Design review of a minibinder against a bacterial CoA-binding domain-containing protein

Target, a bacterial CoA-binding domain-containing protein (possibly a single domain of it): MLDDAAIADVLRRARRIAVVGASSRPFRPSHGVMATLLRHGYEVVPVSPRETEVLGRRCYPDLAAAVAAEGPMDIVDVFRNAEACPAHAREAVAVGAGCLWLQLGIVSWEAARIASEAGMPVVMDRCTSIELGRLRPGRWGG

Starting binder, 75 residues: SEAEEKRAIAMIKDAYDDGVNEEHIRELARVFKEEGLDALNKKIDEIEERIQGLGRNYELSYEQIDEIVKEILAQ

Modelled complex:
């Protein structure tokens, strides 16, 4: 698991973030977090089997489709039930994502193991939006 | 089709994460079987509006959801 310095570095370096479990419904936590990531200047790619567009961005049915269309993901930001997380970890590894990030309240040690064994950095039980405000990692490229 | 079935199951699991229960899952599988993906998505929206704020149901595993959906599709 990454410490604060490593988390700040991941957020500082990242350009493109896949939001897995994205939603147009405002009550879903992924909606507000996606909006915050967009305001910080990230290229956010929503992923959901149910949506075609979220917050003005084209939404893809799965991570493989998102990567095929948009390019590599620096962070795979997961807003799914813990039981779904191992499958998403395998998907993130398969596409060579930069970091697996399980959102606040989501704990899956199997997902963390899958990513770690492939050499992928992992953050678990943290909110990307909260960590941006707390750690203030700065802007990438500049 | 097999691609549509895979997507339907993913949609039903997403709805389950949002609080949909076993009775809803059975209804959703039937809607998909009889009317297809667009009808499934619309029905999920209708159910989620009714259950908004009720909290998540943890009674089924995703493996059990797979079994329920495949059982109904085979009927």

The site lay mostly on target loops and was rich in positive charge, with Arg25, Arg28, Arg50 and Arg80 alongside Pro49, Asn81 and a helix bearing Glu83 and Ala84. The starting binder met the arginines with Asp14, Asp17 and Asp18 from its first helix and Asp45 and Glu48 from its third. Its Ala10, Met11 and Ile44 packed around the target's Pro49 and Arg50, while its Tyr62 lay against Glu83 and Ala84. All structures and binding changes described here were predicted by computation, and none was observed in an experiment. Each candidate was built on the current lead, initially the starting binder, and compared with it.

Isoleucine in place of Met11, threonine in place of Asp17 and arginine in place of Leu60 together appeared to impair predicted binding severely. Met11 had packed against the target's Pro49 and Arg50, Asp17 had formed a salt bridge with Arg80, and Leu60 had only grazed Glu83. The model found no reliable pose for this candidate. Removing an acid and adding a base plausibly suited so positive a site poorly, but no single replacement could be blamed.

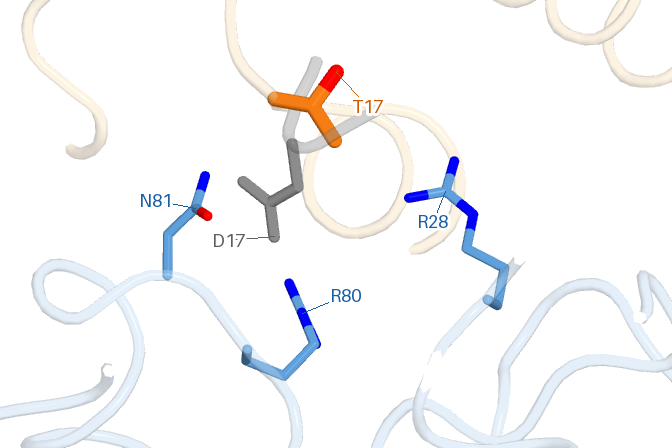
Threonine in place of Asp17, with the old side chain in gray, the new one in orange and the target's Arg28, Arg80 and Asn81 in blue. These views use one predicted model apiece and draw its polar contacts as dashes; a bond that most other predictions lack is treated as absent in the text.

Once alanine in place of Glu49, glutamate in place of Arg56 and arginine in place of Tyr62 were introduced, the modelled interaction weakened sharply. The binder's Glu49 had merely brushed the target's Arg25, and Arg56 had rested on Asn81. Tyr62 had done more, hydrogen bonding to Arg80 and Glu83 and packing on Glu83 and Ala84. Its loss was a natural suspect, but the combined changes and an uncertain pose left that unproven.

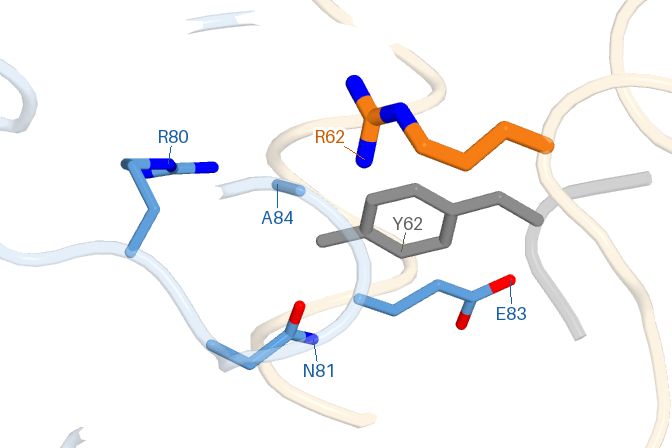
Arginine in place of Tyr62, near the target's Arg80, Asn81, Glu83 and Ala84.

For arginine in place of Ile44, the model expected binding to fall steeply. Ile44, on the third helix, had packed against the target's Arg50, and no dependable pose remained without it. A positive charge directly beside that arginine would probably repel it and compete for the binder's neighboring acids.

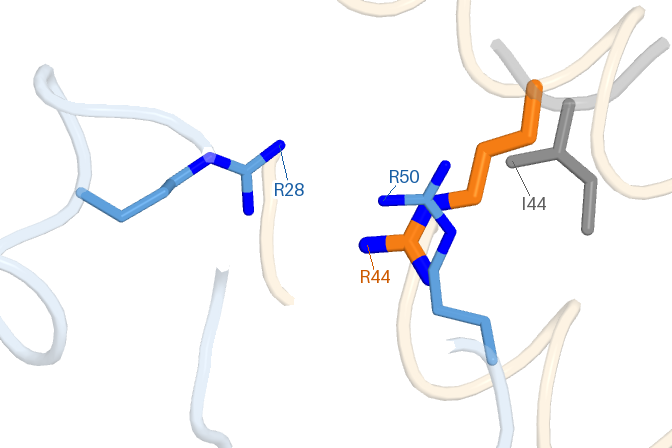
Arginine in place of Ile44, near the target's Arg28 and Arg50.

In terms of predicted binding, glutamate in place of Asp14 made the binder far superior to the current lead. Aspartate had formed salt bridges with the target's Arg28 and Arg50, whereas glutamate paired with Arg80 and packed against it and Pro49. Elsewhere, the binder's Arg7 gained packing on Pro61, Asn41 added a backbone hydrogen bond with Arg50, and Arg56 formed a salt bridge with Glu83, although Asp18 stopped packing on Arg28. The extra methylene apparently let the same charge reach a different partner and reseated the binder. This candidate became the lead.

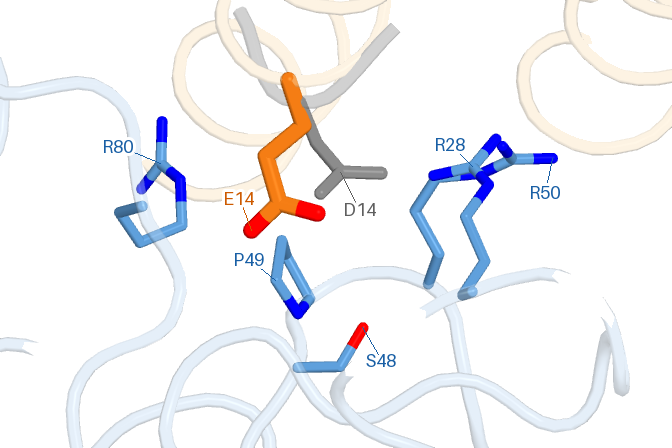
Glutamate in place of Asp14, among the target's Arg28, Ser48, Pro49, Arg50 and Arg80.

Lysine in place of Gln52, glutamine in place of Leu54 and glutamate in place of Tyr58 seemed to leave predicted affinity about intact. Positions 52 and 54, in a binder loop, had no lasting contact with the target before or after. Tyr58's hydrogen bond to the target's Asn81 disappeared, as did Arg56's hydrogen bond to Asn81 and salt bridge with Glu83. The contacts did not explain why these losses cost so little, and the lead was unchanged.

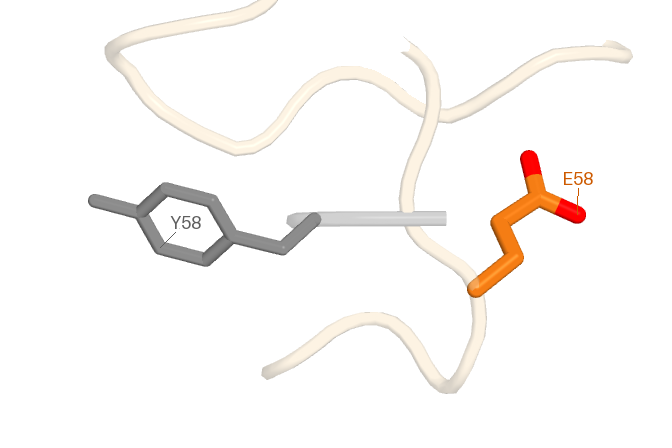
Glutamate in place of Tyr58, with the old binder laid onto the new pose and no target residue near enough to draw.

The computed outcome of glutamine in place of Leu54, on its own, was an improvement in engagement of the target. Neither side chain made steady contact with the target, so the interface offered no explanation. A polar residue may simply have suited this loop better than a hydrophobic one. Gln54 was carried forward alongside Glu14.

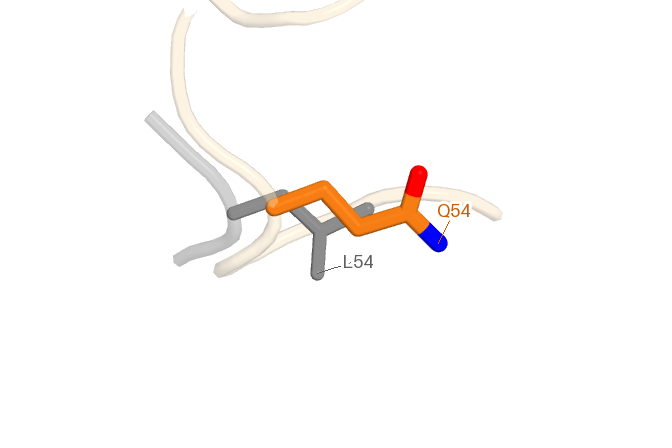
Glutamine in place of Leu54, with no target residue near enough to draw.

Glutamine in place of Arg7, aspartate in place of Glu14 and glycine in place of Arg56 appeared to impair modelled binding greatly. Gln7 kept the hydrogen bond to the backbone of the target's Pro49 but lost the packing on Pro49 and Pro61. Gly56 gave up Asn81 and Glu83, and Tyr58 also let go of Asn81. Asp14 swung back from Arg80 to Arg28 and Arg50, and the binder's Asp18 and Glu48 regained contacts with Arg28. This return toward the starting arrangement agreed with the earlier preference for glutamate over aspartate, though the other replacements may have shared in the loss.

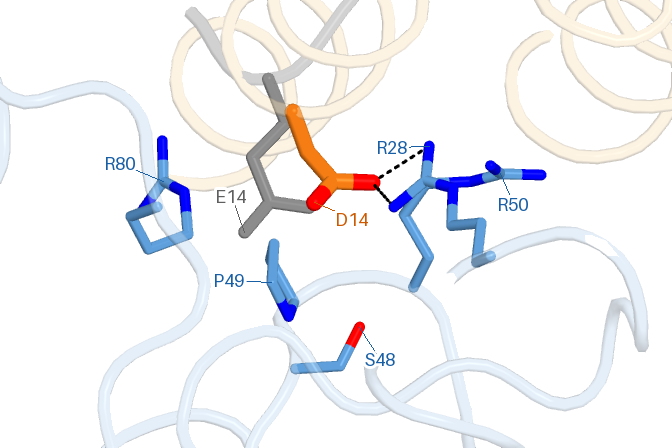
Aspartate in place of Glu14, among the target's Arg28, Ser48, Pro49, Arg50 and Arg80.

Once glutamine in place of Tyr58 was introduced, the predicted interaction weakened. The hydrogen bond to the target's Asn81 was lost, and the binder's Arg56 no longer packed on that residue. Tyrosine probably supplied the reach to hold this loop against the target. Glutamate here had lost the same bond in a candidate that came out level, but that candidate also carried the favorable Gln54, which may have masked a cost.

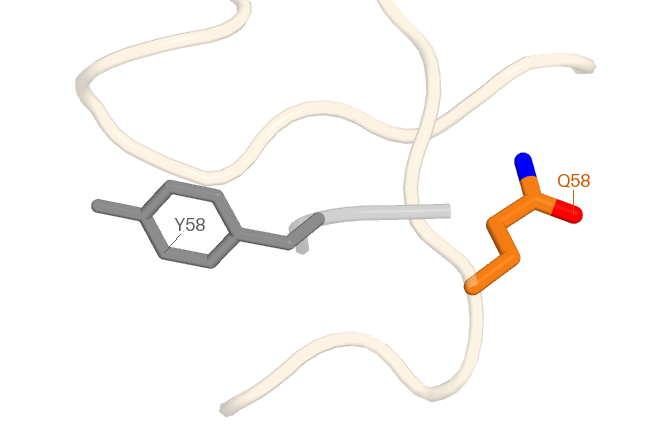
Glutamine in place of Tyr58, with the old binder laid onto the new pose and no target residue near enough to draw.

For tyrosine in place of Arg7, leucine in place of Glu14 and asparagine in place of Glu48, the model expected binding to drop heavily. Arg7 had gripped the target's Pro49 and Pro61, Glu14 had paired with Arg80, and Glu48 had paired with Arg25 and Arg50. No convincing pose survived. Stripping charged residues from both helices at once probably removed too much anchoring, and it revealed little about any one position.

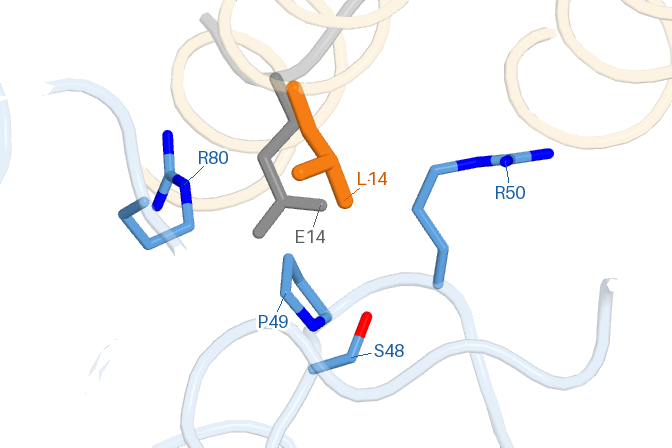
Leucine in place of Glu14, near the target's Ser48, Pro49, Arg50 and Arg80.

In terms of computed binding, tyrosine in place of Glu14, lysine in place of Gln52 and aspartate in place of Gln64 made the binder superior to the current lead. Tyr14 gave up the salt bridge with the target's Arg80 but still packed on Arg80 and Pro49, and it extended that packing to Gly21, Ser48 and Arg50. A broad aromatic ring can lie well against proline and the flat ends of arginines. Positions 52 and 64 made no steady target contact in either form, so tyrosine was the likeliest contributor, although it was never tested alone. All three replacements entered the lead.

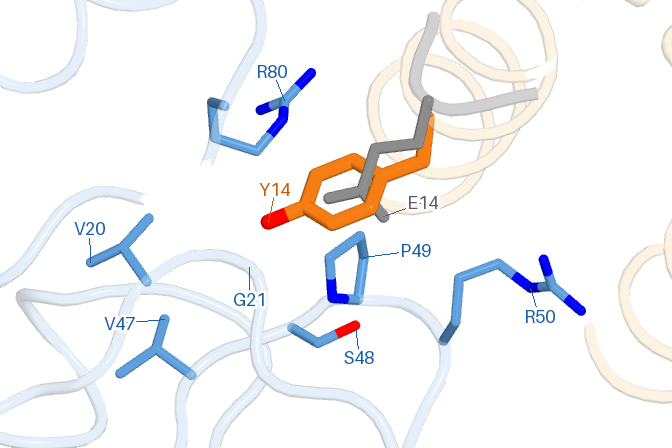
Tyrosine in place of Glu14, among target residues including Gly21, Ser48, Pro49, Arg50 and Arg80.

Lysine in place of Arg7 seemed to diminish predicted affinity. Lysine still touched the target's Pro49, but it lost both the hydrogen bond to that residue's backbone and the packing on Pro61. Since the charge was unchanged, the reach and broad hydrogen-bonding head of arginine were probably what mattered on this part of the first helix.

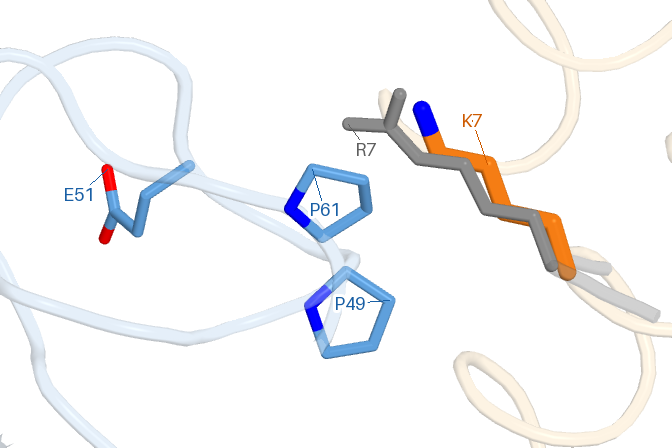
Lysine in place of Arg7, near the target's Pro49, Glu51 and Pro61.

The modelled outcome of isoleucine in place of Arg56 was a loss of engagement. From its loop, arginine had packed on and hydrogen bonded to the target's Asn81 and formed a salt bridge with Glu83. Isoleucine kept none of this, presumably because a shorter, nonpolar side chain had little to offer so polar a patch.

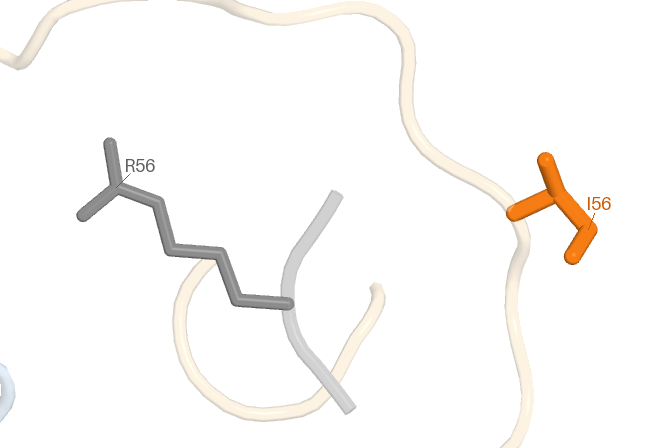
Isoleucine in place of Arg56, with the old binder laid onto the new pose and no target residue near enough to draw.

Glutamate in place of Ile44 appeared to impair predicted binding. It still packed on the target's Arg50 and even added a salt bridge with it, so the contacts alone did not account for the decline. The binder's Asp45 and Glu48 already paired with that arginine, and another acid may have crowded like charges together while sacrificing a nonpolar surface.

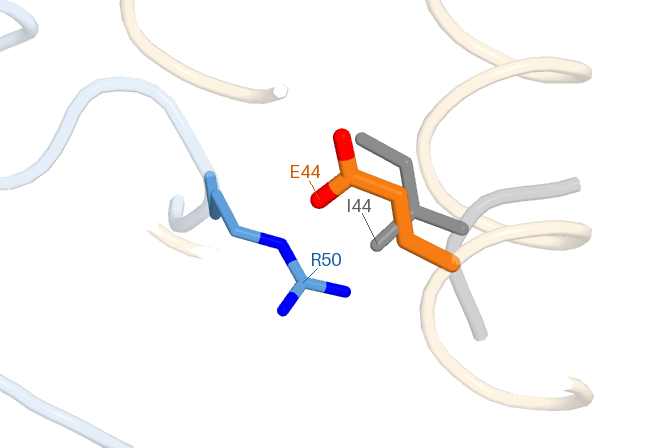
Glutamate in place of Ile44, beside the target's Arg50.

Once lysine in place of Ile44 was introduced, the computed interaction weakened drastically. The packing on the target's Arg50 gave way to a complex the model could not place with confidence. This echoed arginine at the same position and suggested that, while either charge was unwelcome here, a positive one was much harder to accommodate.

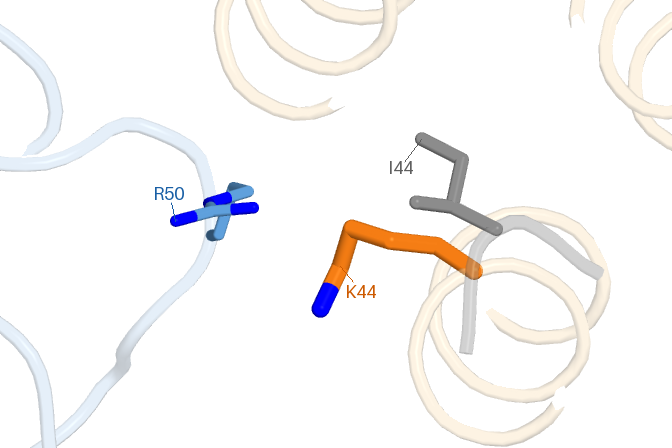
Lysine in place of Ile44, beside the target's Arg50.

For isoleucine in place of Met11, this time alone, the model expected binding to fall. Isoleucine packed on the target's Pro49 and Arg50 as methionine had, but the binder's Asn41 lost its hydrogen bond to the backbone of Arg50. The stiffer, branched side chain may have held the target loop slightly out of place where flexible methionine could mold around it.

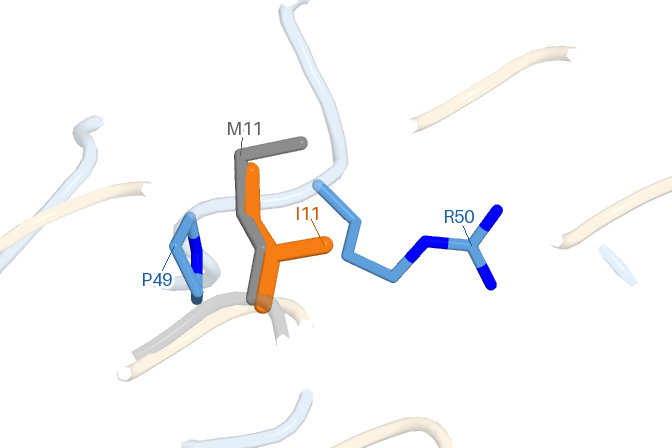
Isoleucine in place of Met11, beside the target's Pro49 and Arg50.

In terms of predicted binding, arginine in place of Met11, leucine in place of Tyr58 and phenylalanine in place of Glu63 made the binder far inferior to the current lead. No trustworthy pose emerged. Glu63 had scarcely reached the target's Glu83, but Met11 had packed on Pro49 and Arg50, and Tyr58 had hydrogen bonded to Asn81. A positive charge near Arg50 and the loss of the tyrosine hydroxyl were both plausible causes that could not be separated.

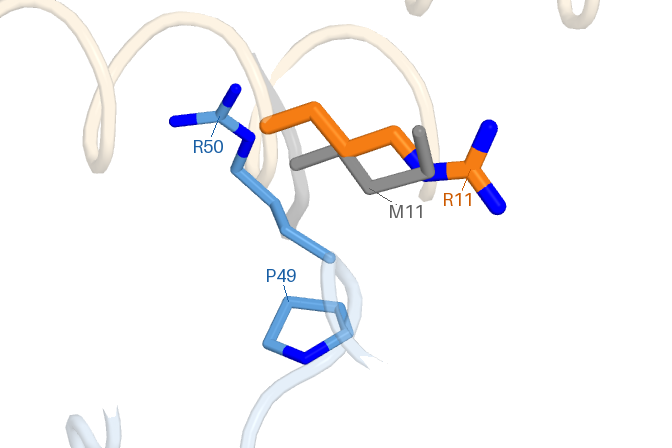
Arginine in place of Met11, beside the target's Pro49 and Arg50.

Tryptophan in place of Ile44 seemed to diminish modelled affinity. It preserved packing on the target's Arg50, and the binder's Tyr14 gained a hydrogen bond to the backbone of Gly21, but Asn41 lost its bond to the backbone of Arg50. The large ring probably disturbed the local fit. Taken with the charged replacements, this suggested that position 44 needed modest size as well as nonpolar character.

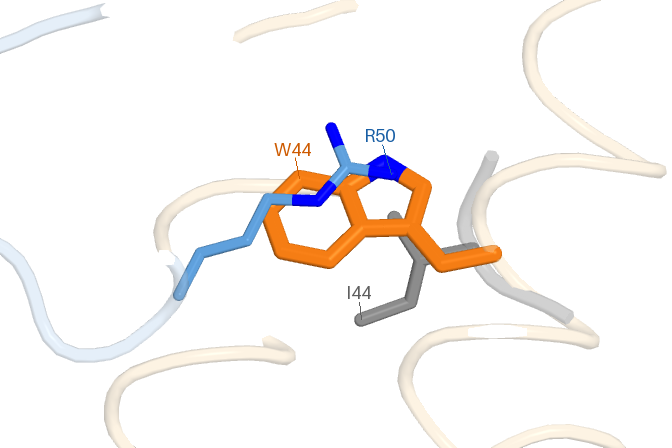
Tryptophan in place of Ile44, beside the target's Arg50.

The predicted outcome of valine in place of Arg56 was a loss of engagement. Like isoleucine, valine made no sustained contact with the target, forfeiting the hydrogen bond and packing with Asn81 and the salt bridge with Glu83. Both results pointed to a need for length and a positive, hydrogen-bonding tip.

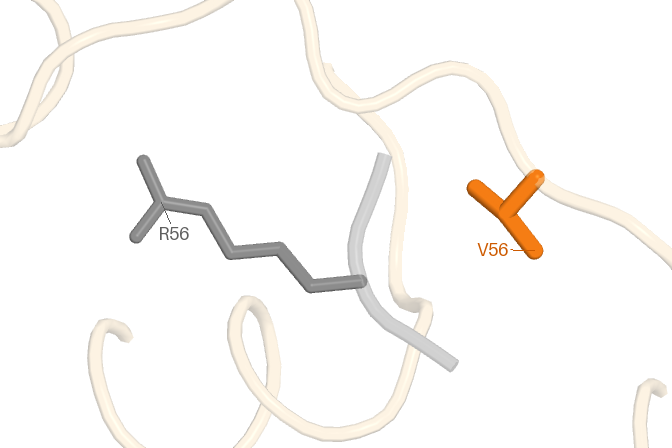
Valine in place of Arg56, with the old binder laid onto the new pose and no target residue near enough to draw.

Asparagine in place of Asp17 appeared to impair computed binding severely. The salt bridge with the target's Arg80 was exchanged for packing and a backbone hydrogen bond with Asn81, while the binder's Arg56 stopped packing on Asn81. Because the side chains are nearly the same shape, the missing charge was the likely cause. It may have mattered especially because position 14, now tyrosine, no longer offered Arg80 an acid.

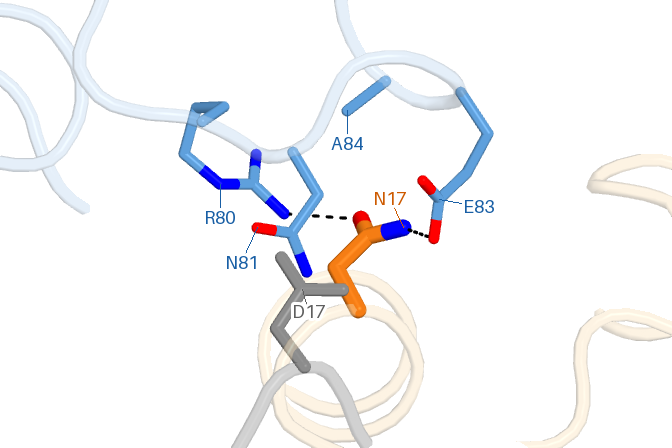
Asparagine in place of Asp17, near the target's Arg80, Asn81, Glu83 and Ala84.

The best design overall carried tyrosine in place of Asp14, lysine in place of Gln52, glutamine in place of Leu54 and aspartate in place of Gln64. It was predicted to bind far better than the starting binder, with a confidently modelled interface.

Final binder: SEAEEKRAIAMIKYAYDDGVNEEHIRELARVFKEEGLDALNKKIDEIEERIKGQGRNYELSYEDIDEIVKEILAQ

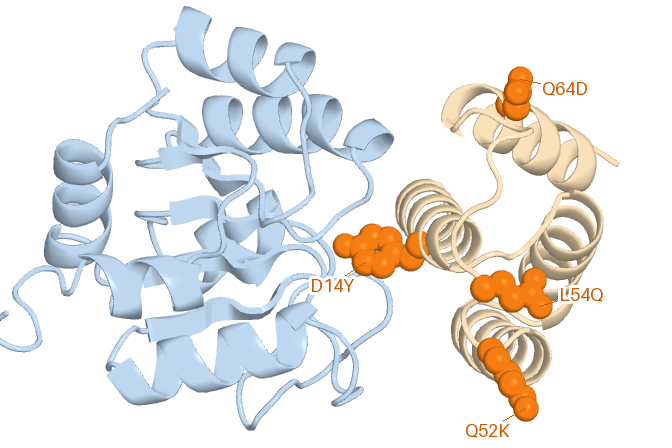
The whole final complex, with the target in pale blue, the binder in pale orange and the side chains that differ from the start as orange spheres.

The predictions favored a binder that packed closely around the target's Pro49 and Arg50 and met the surrounding arginines with well-placed acids. On the first helix, that meant arginine at 7, flexible methionine at 11 and aspartate at 17 to pair with the target's Arg80. Position 14 did best when it reached Pro49 and Arg80, with glutamate preferred to aspartate and tyrosine present in the best combination. Position 44 favored a medium-sized nonpolar side chain, while the binder's loop favored Arg56 and Tyr58 facing the target's Asn81 and Glu83, and Gln54 away from the interface. The binder's Ala10, Asp18, Asn41, Asp45, Glu48 and Tyr62 also held contacts, though none was tested alone.

The predictions most strongly disfavored a positive charge at binder position 44 and neutralizing Asp17. They also went against an acid or a bulky ring at 44, isoleucine at 11, lysine at 7, glutamine at 58 and branched nonpolar residues at 56. Even on this arginine-rich surface, an added salt bridge did not guarantee better predicted binding, and the model preferred acids that complemented the close packing around Arg50 without displacing it.